How can a small protein hold on to a surface where oily side chains lie among charged ones? It has to cover the nonpolar patches without stranding charges away from water. That is the problem posed by this site, built mostly from strands, on a DUF2147 domain-containing protein from Dyadobacter.

The target sequence: MSLFRKSTCLIAGVLIFWCDVGYSQAEISGKWLSPDGDRKIEIYENNGSYSGKIIWLKSNTGKVRVGDIVMKNIIYKNDHWEGSAYIPARDRDLPVSISMPGDDELEMTGKVGMISRTKRWKRCK

The starting design, a helical minibinder of 92 residues: QRPSDNYSPEQLEFLKGIFDSFVDPVADRHKKGLNTDFTEEENIEVYKEGITDYYKKEYGTDNVSEEFKDELVRHLEAVGEEFADELFANFA

Backbone model:
């Protein structure tokens, strides 16, 4: 048994460790509860992009309904996701970005120019 | 204390009307694939365009002094995050 093989494995192990830490991609697909607890969305992938739809509403009082698509054309870019949020009151698509500070936490940021607002959603069981 | 607490309901309705007037230009740029990540200077111009559009719609004139536009921009910057929260409140 060669000491060079062990040394090579250690070097490769270190590189693999850095690659695992630096290149692990979080999974945004799944069911997510709003920070106020008043709605749930499901994020899902189709052909390399993600969409989001309302799957539950605490009350039926707004301009969105269960089944409405409210996130469109979400793509992974660098270490976050970017795409469109549908704003029902305006019938408009606005820029949105998404990050995951943890496996069960999703931060969505909507933007209007330099004004941005971030909401933290929690993964549903 | 929230920034909006510094304003009367009538002042807030006025400022919201102006804020609403520039949402569509941002959405139009996003739809076209144009950059919507504005510099501070570009954002001020978006506010001023919104003020002019609101005045055309509500008062039939686009003759708004630069001094008054500058004052309104300061107010819009003060309440803008709260208005954006309301805009995105029904965001999925």
């Amino acid at each position: 048994m060669s000491l060079f093989r062990k040394s090579t494995c250690l070097i490769a192990g270190v590189l693999i460790f850095w690659c695992d830490v630096g290149y692990s991609q979080a999974e945004i697909s799944g069911k997510w509860l709003s920070p106020d607890g008043d709605r749930k969305i499901e994020i899902y992938e189709n052909n390399g992009s993600y969409s989001g739809k309302i799957i539950w509403l605490k009350s039926n009082t707004g301009k969105v309904r269960v089944g409405d698509i409210v996130m469109k054309n979400i793509i992974y870019k660098n270490d976050h996701w970017e795409g469109s949020a549908y704003i029902p009151a305006r019938d408009r698509d606005l820029p949105v970005s998404i990050s995951m500070p943890g496996d069960d936490e999703l931060e969505m940021t909507g933007k209007v120019g330099m004004i941005s607002r971030t909401k933290r959603w929690k993964r549903c069981k | 204390q929230r920034p909006s607490d510094n304003y009367s309901p009538e002042q807030l309705e006025f400022l919201k009307g102006i804020f609403d007037s520039f949402v569509d230009p941002v959405a139009d740029r996003h739809k076209k694939g144009l950059n919507t990540d504005f510099t501070e200077e570009e954002n001020i111009e978006v506010y001023k365009e919104g003020i002019t559009d609101y005045y055309k719609k509500e008062y039939g004139t686009d003759n708004v002094s630069e001094e008054f536009k500058d004052e309104l921009v300061r107010h819009l910057e003060a309440v803008g995050e709260e208005f954006a929260d309301e805009l995105f409140a029904n965001f999925a």

Every structure and every effect on binding described here is a computed prediction, not a measurement.

## Trial 1: F91W

Does F91W weaken or strengthen the binder's grip? Neither: the predicted grip is essentially unchanged, so F91 stays. In the binder's C-terminal loop, phenylalanine rests against the target's A85, I87 and M108. Tryptophan keeps these partners, reaches target V96, T109 and G110, and makes a backbone hydrogen bond to target R39. A few contacts shift elsewhere, and the wider reach brings no clear gain.

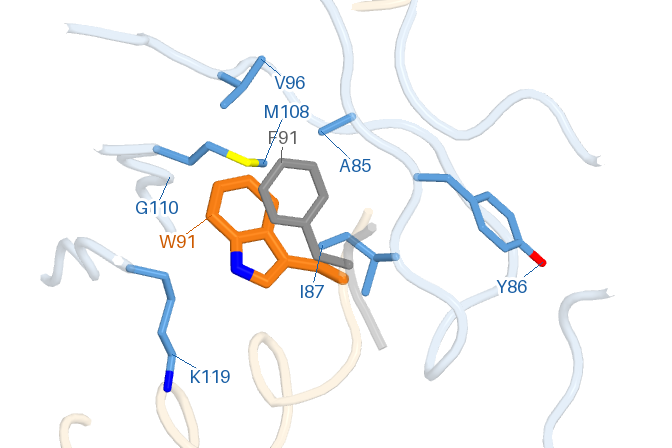
F91W near target A85, I87, V96 and M108, with the old side chain gray, the new one orange and target residues blue. The close-ups each come from a single predicted structure, whose polar contacts are dashed; only those that persist from model to model count as bonds in the text.

## Trial 2: V23I

Would you rate V23I as positive, negative or null for affinity? Null, by the prediction, and valine remains. From the binder's first helix, valine touches target R90 and L94. Isoleucine, though one carbon larger, touches only R90, so the added bulk apparently finds nothing more to cover.

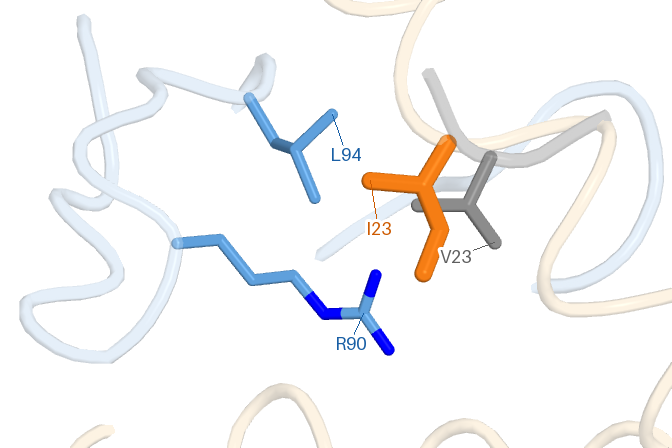
V23I beside target R90 and L94.

## Trial 3: K31E

What happens to binding when K31E is introduced? Predicted binding increases, and this becomes the best design so far. The lysine, in the first helix, has no lasting partner, whereas glutamate forms a salt bridge with target R92. Binder D28 also pairs with that arginine, and binder D24 with target R90. Reversing the charge probably suits this face of the helix to the positive patch opposite.

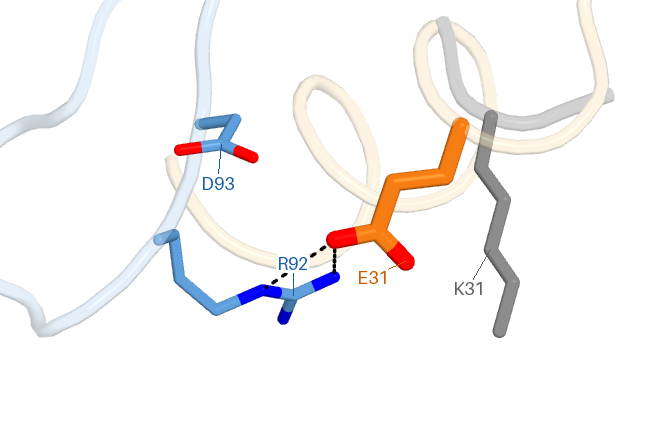
K31E beside target R92 and D93.

## Trial 4: V26T

Does V26T make a better or a worse binder? A worse one is predicted, so valine stays. This first-helix residue lies against target L94 and V112. Threonine meets target L94 and P95 instead, and binder F22 also loses target V112. Threonine has nearly valine's shape but trades a methyl for a hydroxyl, which likely suits this oily patch less well.

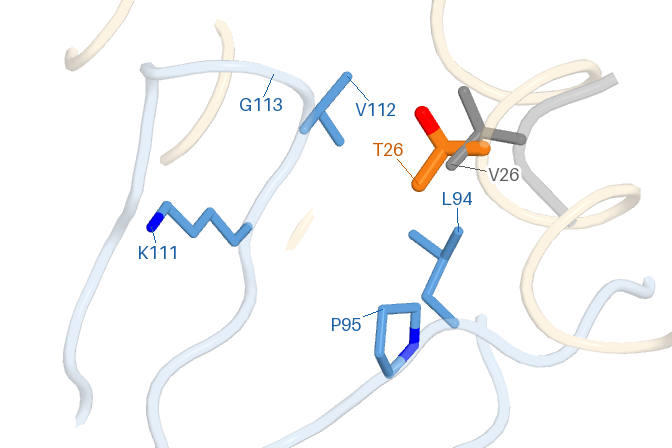
V26T among target L94, P95 and V112.

## Trial 5: H30F and F91M

Do H30F and F91M together make a weaker binder? No, a stronger one is predicted, and both are carried forward. In the first helix, phenylalanine gives up histidine's hydrogen bond to target S84 but still covers target S84, L94 and P95, adding D93. In the terminal loop, flexible methionine retains the contacts with target R39, I87, M108, T109, G110 and K119, and adds A85. Closer nonpolar packing is a plausible reason, but neither substitution can be credited alone.

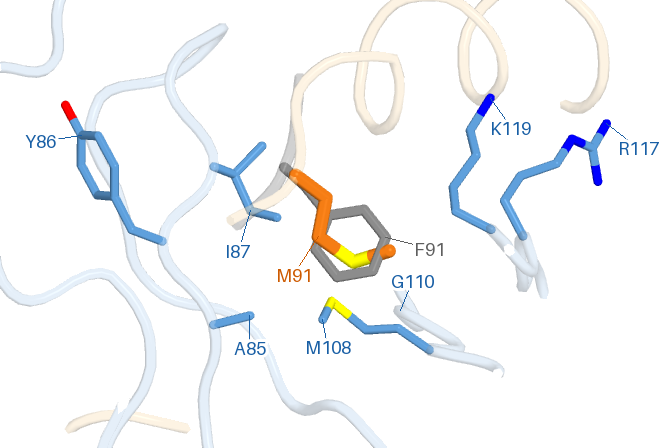
F91M among target A85, I87, M108, G110 and K119.

## Trial 6: M91E

Would you expect M91E to destabilise the complex? Yes, the modelled complex is greatly destabilised, and methionine stays. Glutamate loses methionine's packing around target A85 and M108, along with the backbone hydrogen bond to target R39, and only grazes target I87 and A89. Removing water from a carboxylate is costly, which probably keeps it out of this largely nonpolar pocket.

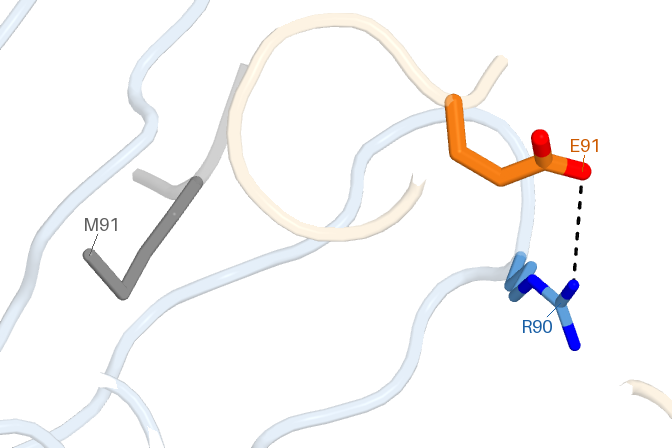
M91E with target R90, the old binder laid onto the new pose.

## Trial 7: A92G

Does A92G loosen or tighten the grip? It loosens the predicted grip, so alanine is retained. The binder's last residue keeps its backbone hydrogen bonds to target R39 and Y86, but without a methyl group it no longer nestles against target V70, M71 and M108. That lost packing, perhaps with glycine's extra flexibility, is the likely cost.

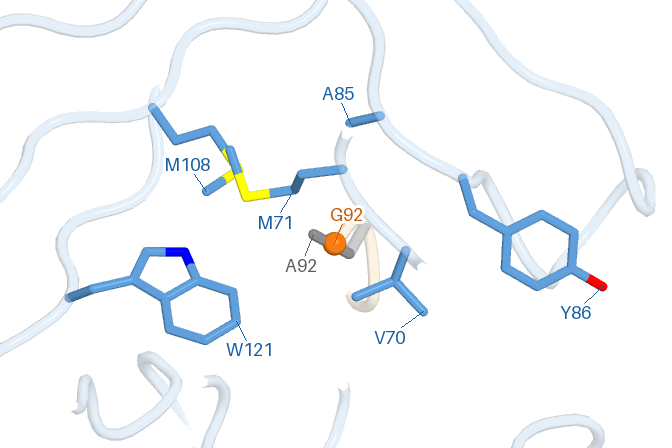
A92G near target V70, M71, Y86 and M108.

## Trial 8: D28F

Is D28F positive, negative or null for affinity? Strongly negative in the prediction, and it is dropped. Aspartate in the first helix forms a salt bridge with target R92, while phenylalanine finds no stable partner. Binder E31 loses its bridge to the same arginine, which suggests that the two acids hold it in place together.

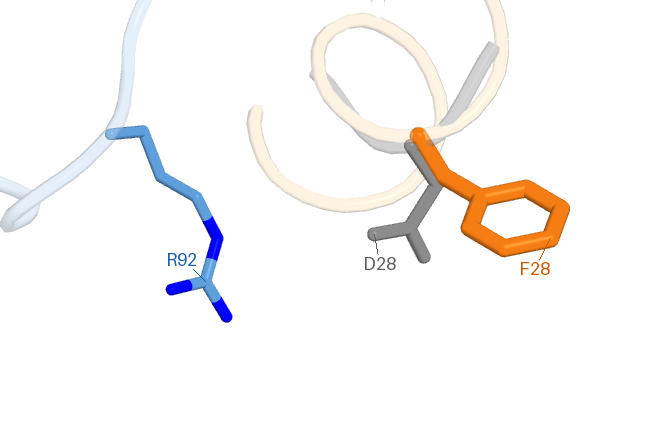
D28F beside target R92.

## Trial 9: L87Y

If L87Y is introduced, what happens to binding? Predicted binding decreases sharply, so leucine stays. From the third helix, leucine contacts target I87, R90 and V112. Tyrosine exchanges V112 for target A89, and binder N90 loses its backbone hydrogen bond to target R39. The long, rigid ring may fit poorly and disturb the neighbouring loop.

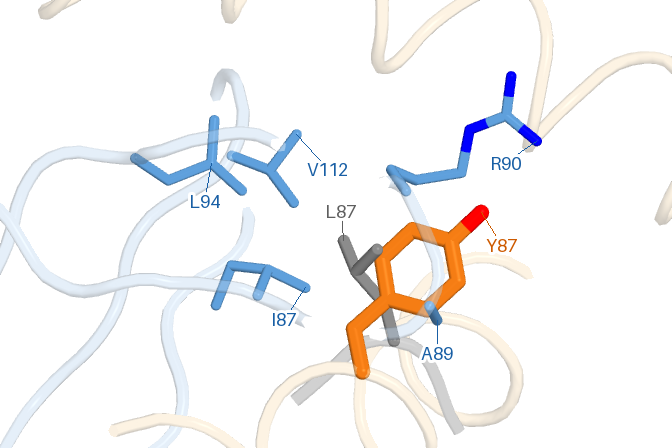
L87Y among target I87, A89, R90 and V112.

## Trial 10: D24A

Is the binder better or worse with D24A? It is predicted to be worse, and aspartate stays. The first-helix salt bridge to target R90 disappears, and alanine merely brushes target R92. Binder D20 and V23 also stop packing against target R90, so the acid probably helps position that arginine for its neighbours.

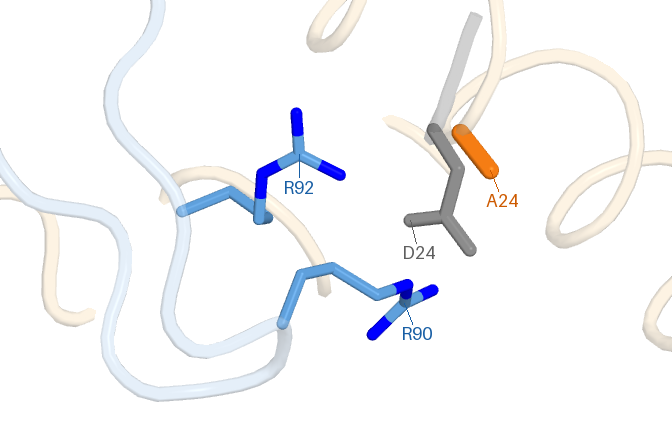
D24A beside target R90 and R92.

## Trial 11: D20E and L87F

Do D20E and L87F make the binder weaker? Yes, far weaker by the prediction, and neither is kept. In the first helix, the longer acid still touches target R90, but a backbone hydrogen bond replaces the salt bridge. Phenylalanine at binder position 87 keeps target I87 and leaves R90 and V112 for L94, which binder F88 loses. The effects cannot be separated, though the resemblance to L87Y casts suspicion on the ring.

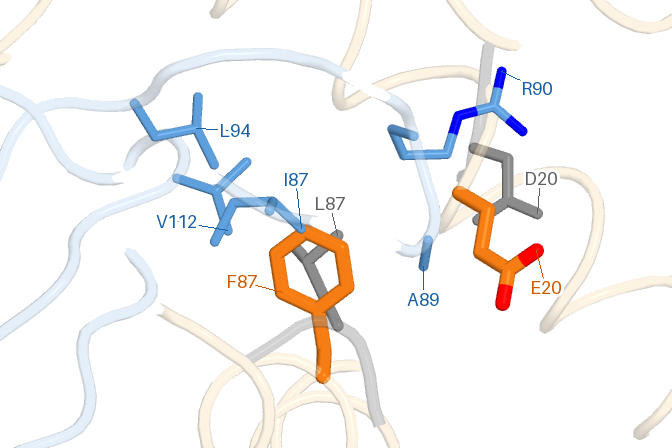
L87F and D20E with target I87, R90, L94 and V112.

## Trial 12: A27S and E81R

Should A27S and E81R be expected to destabilise the complex? Yes, the computed complex is much less stable, and both are discarded. In the first helix, serine keeps alanine's packing against target R92 and adds hydrogen bonds to it and to the backbone of target D93. In the third helix, arginine replaces a salt bridge to target R117 with a close approach of two positive charges. Repulsion is the likelier culprit, although neither substitution is tested alone.

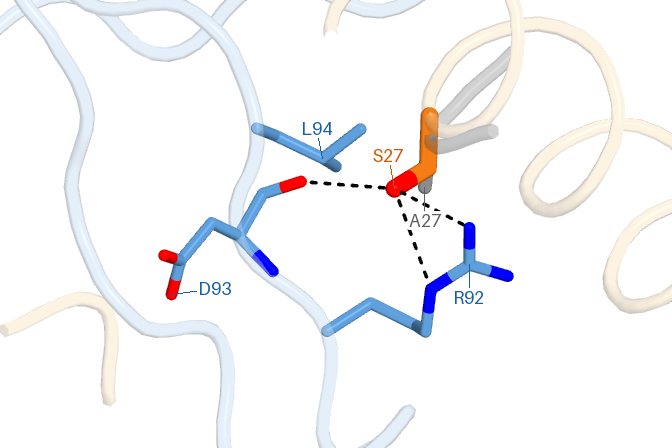
A27S beside target R92, D93 and L94.

## Trial 13: P25V

Will P25V weaken or strengthen the grip? It strengthens the predicted grip and joins the best design so far. Neither residue makes sustained contact with the target, and the only gain is distant, where binder A84 settles against target R117. The contacts explain little. Proline lacks the amide hydrogen that a helix uses for bonding, so valine may allow a more regular first helix.

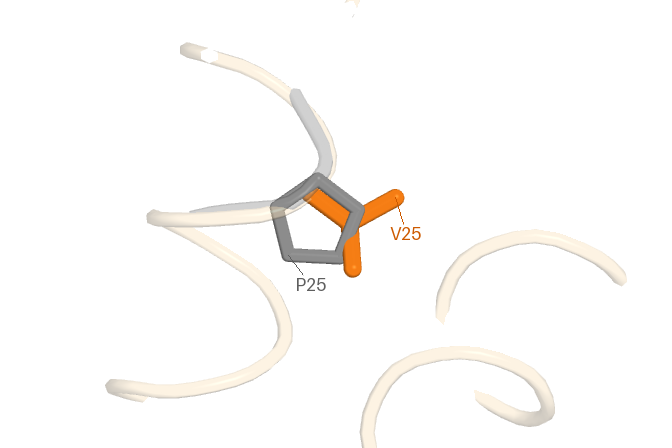
P25V, with no target residue near enough to be drawn.

## Trial 14: F30L

How would you rate F30L for affinity: positive, negative or null? The predicted effect is null, so phenylalanine stays. Leucine covers the same target residues, S84, D93, L94 and P95. A sizeable nonpolar side chain seems sufficient at this first-helix position, aromatic or not.

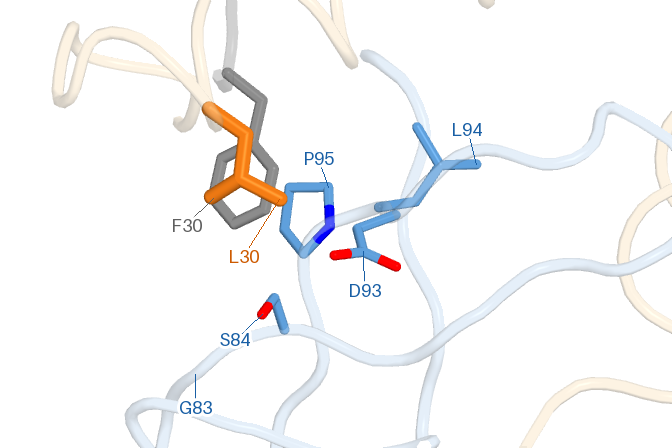
F30L against target S84, D93, L94 and P95.

## Trial 15: E81D

What becomes of binding with E81D? Predicted binding stays put, and glutamate remains. The shorter acid preserves the salt bridge, packing and backbone hydrogen bond with target R117. Charge appears to matter more than length at this spot on the third helix.

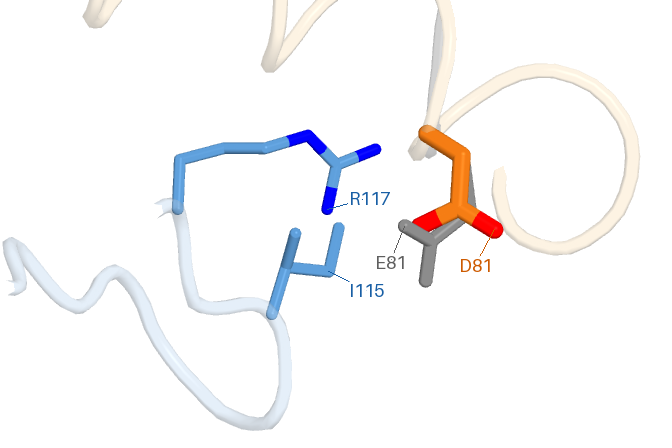
E81D near target I115 and R117.

## Trial 16: A89L

Does A89L turn this into a better or a worse binder? Neither; it is predicted to stay comparable, and the substitution is not kept. Alanine, at the end of the third helix, only skims target K119. Leucine extends toward target D36 and R39 too, but just as lightly, and these charged neighbours probably offer it little.

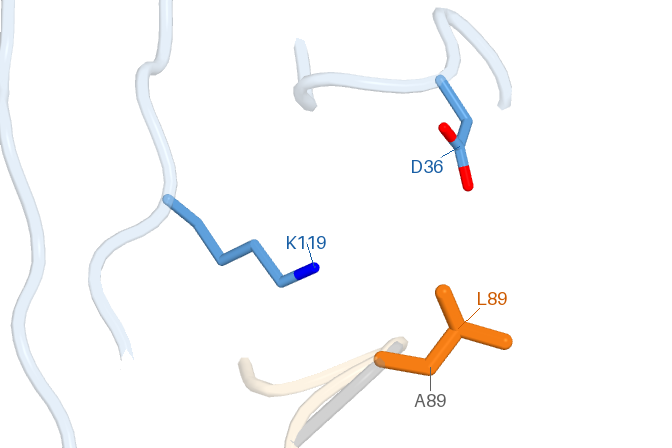
A89L near target D36 and K119.

## Trial 17: T39L

Does T39L make a weaker binder? No, predicted binding is about the same, and threonine stays. In the loop after the first helix, both side chains make only glancing contact with target M114, probably too little for added hydrophobicity to count.

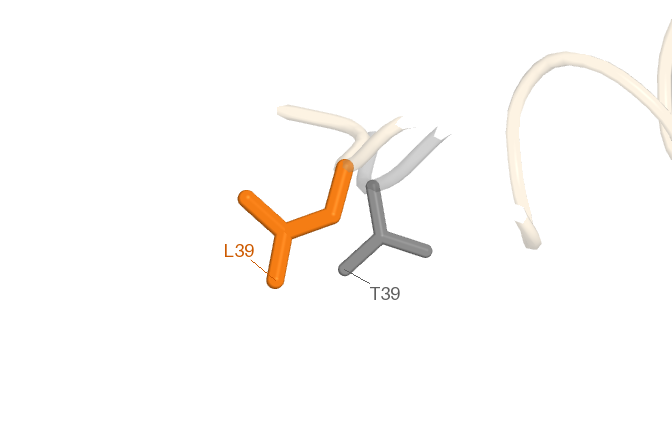
T39L, with no target residue within drawing distance.

## What this target wants

The best design overall comes from trial 13 and carries P25V, H30F, K31E and F91M. It is predicted to bind far better than the starting design, and its interface is modelled with confidence.

Its sequence: QRPSDNYSPEQLEFLKGIFDSFVDVVADRFEKGLNTDFTEEENIEVYKEGITDYYKKEYGTDNVSEEFKDELVRHLEAVGEEFADELFANMA

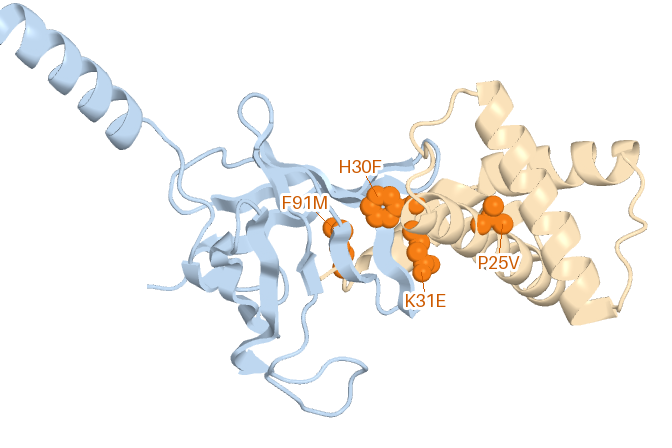
The whole final complex, with the target pale blue, the binder pale orange and the side chains changed from the start as orange spheres.

The predictions favor acids facing the target's arginines: binder D20 and D24 for target R90, binder D28 and E31 for target R92, and binder D85 with either acid at position 81 for target R117.

Between these charges, they favor nonpolar side chains. Binder F22, V23, V26, L87 and F88 gather around target V112, while phenylalanine or leucine at binder position 30 covers target L94 and P95. The binder's tail does best with a large nonpolar residue at 91 and alanine at 92, both against target M108, as its backbone bonds to target R39 and Y86. Away from the interface, valine is preferred to proline at binder position 25.

The predictions argue against removing the binder's acids at 24 or 28, placing a hydroxyl at 26 or an acid at 91, and trimming 92 to glycine. Tyrosine at 87 is also disfavored, as are, less certainly, phenylalanine there and arginine at 81. Adding leucine at the rim, at 39 or 89, brings no expected gain.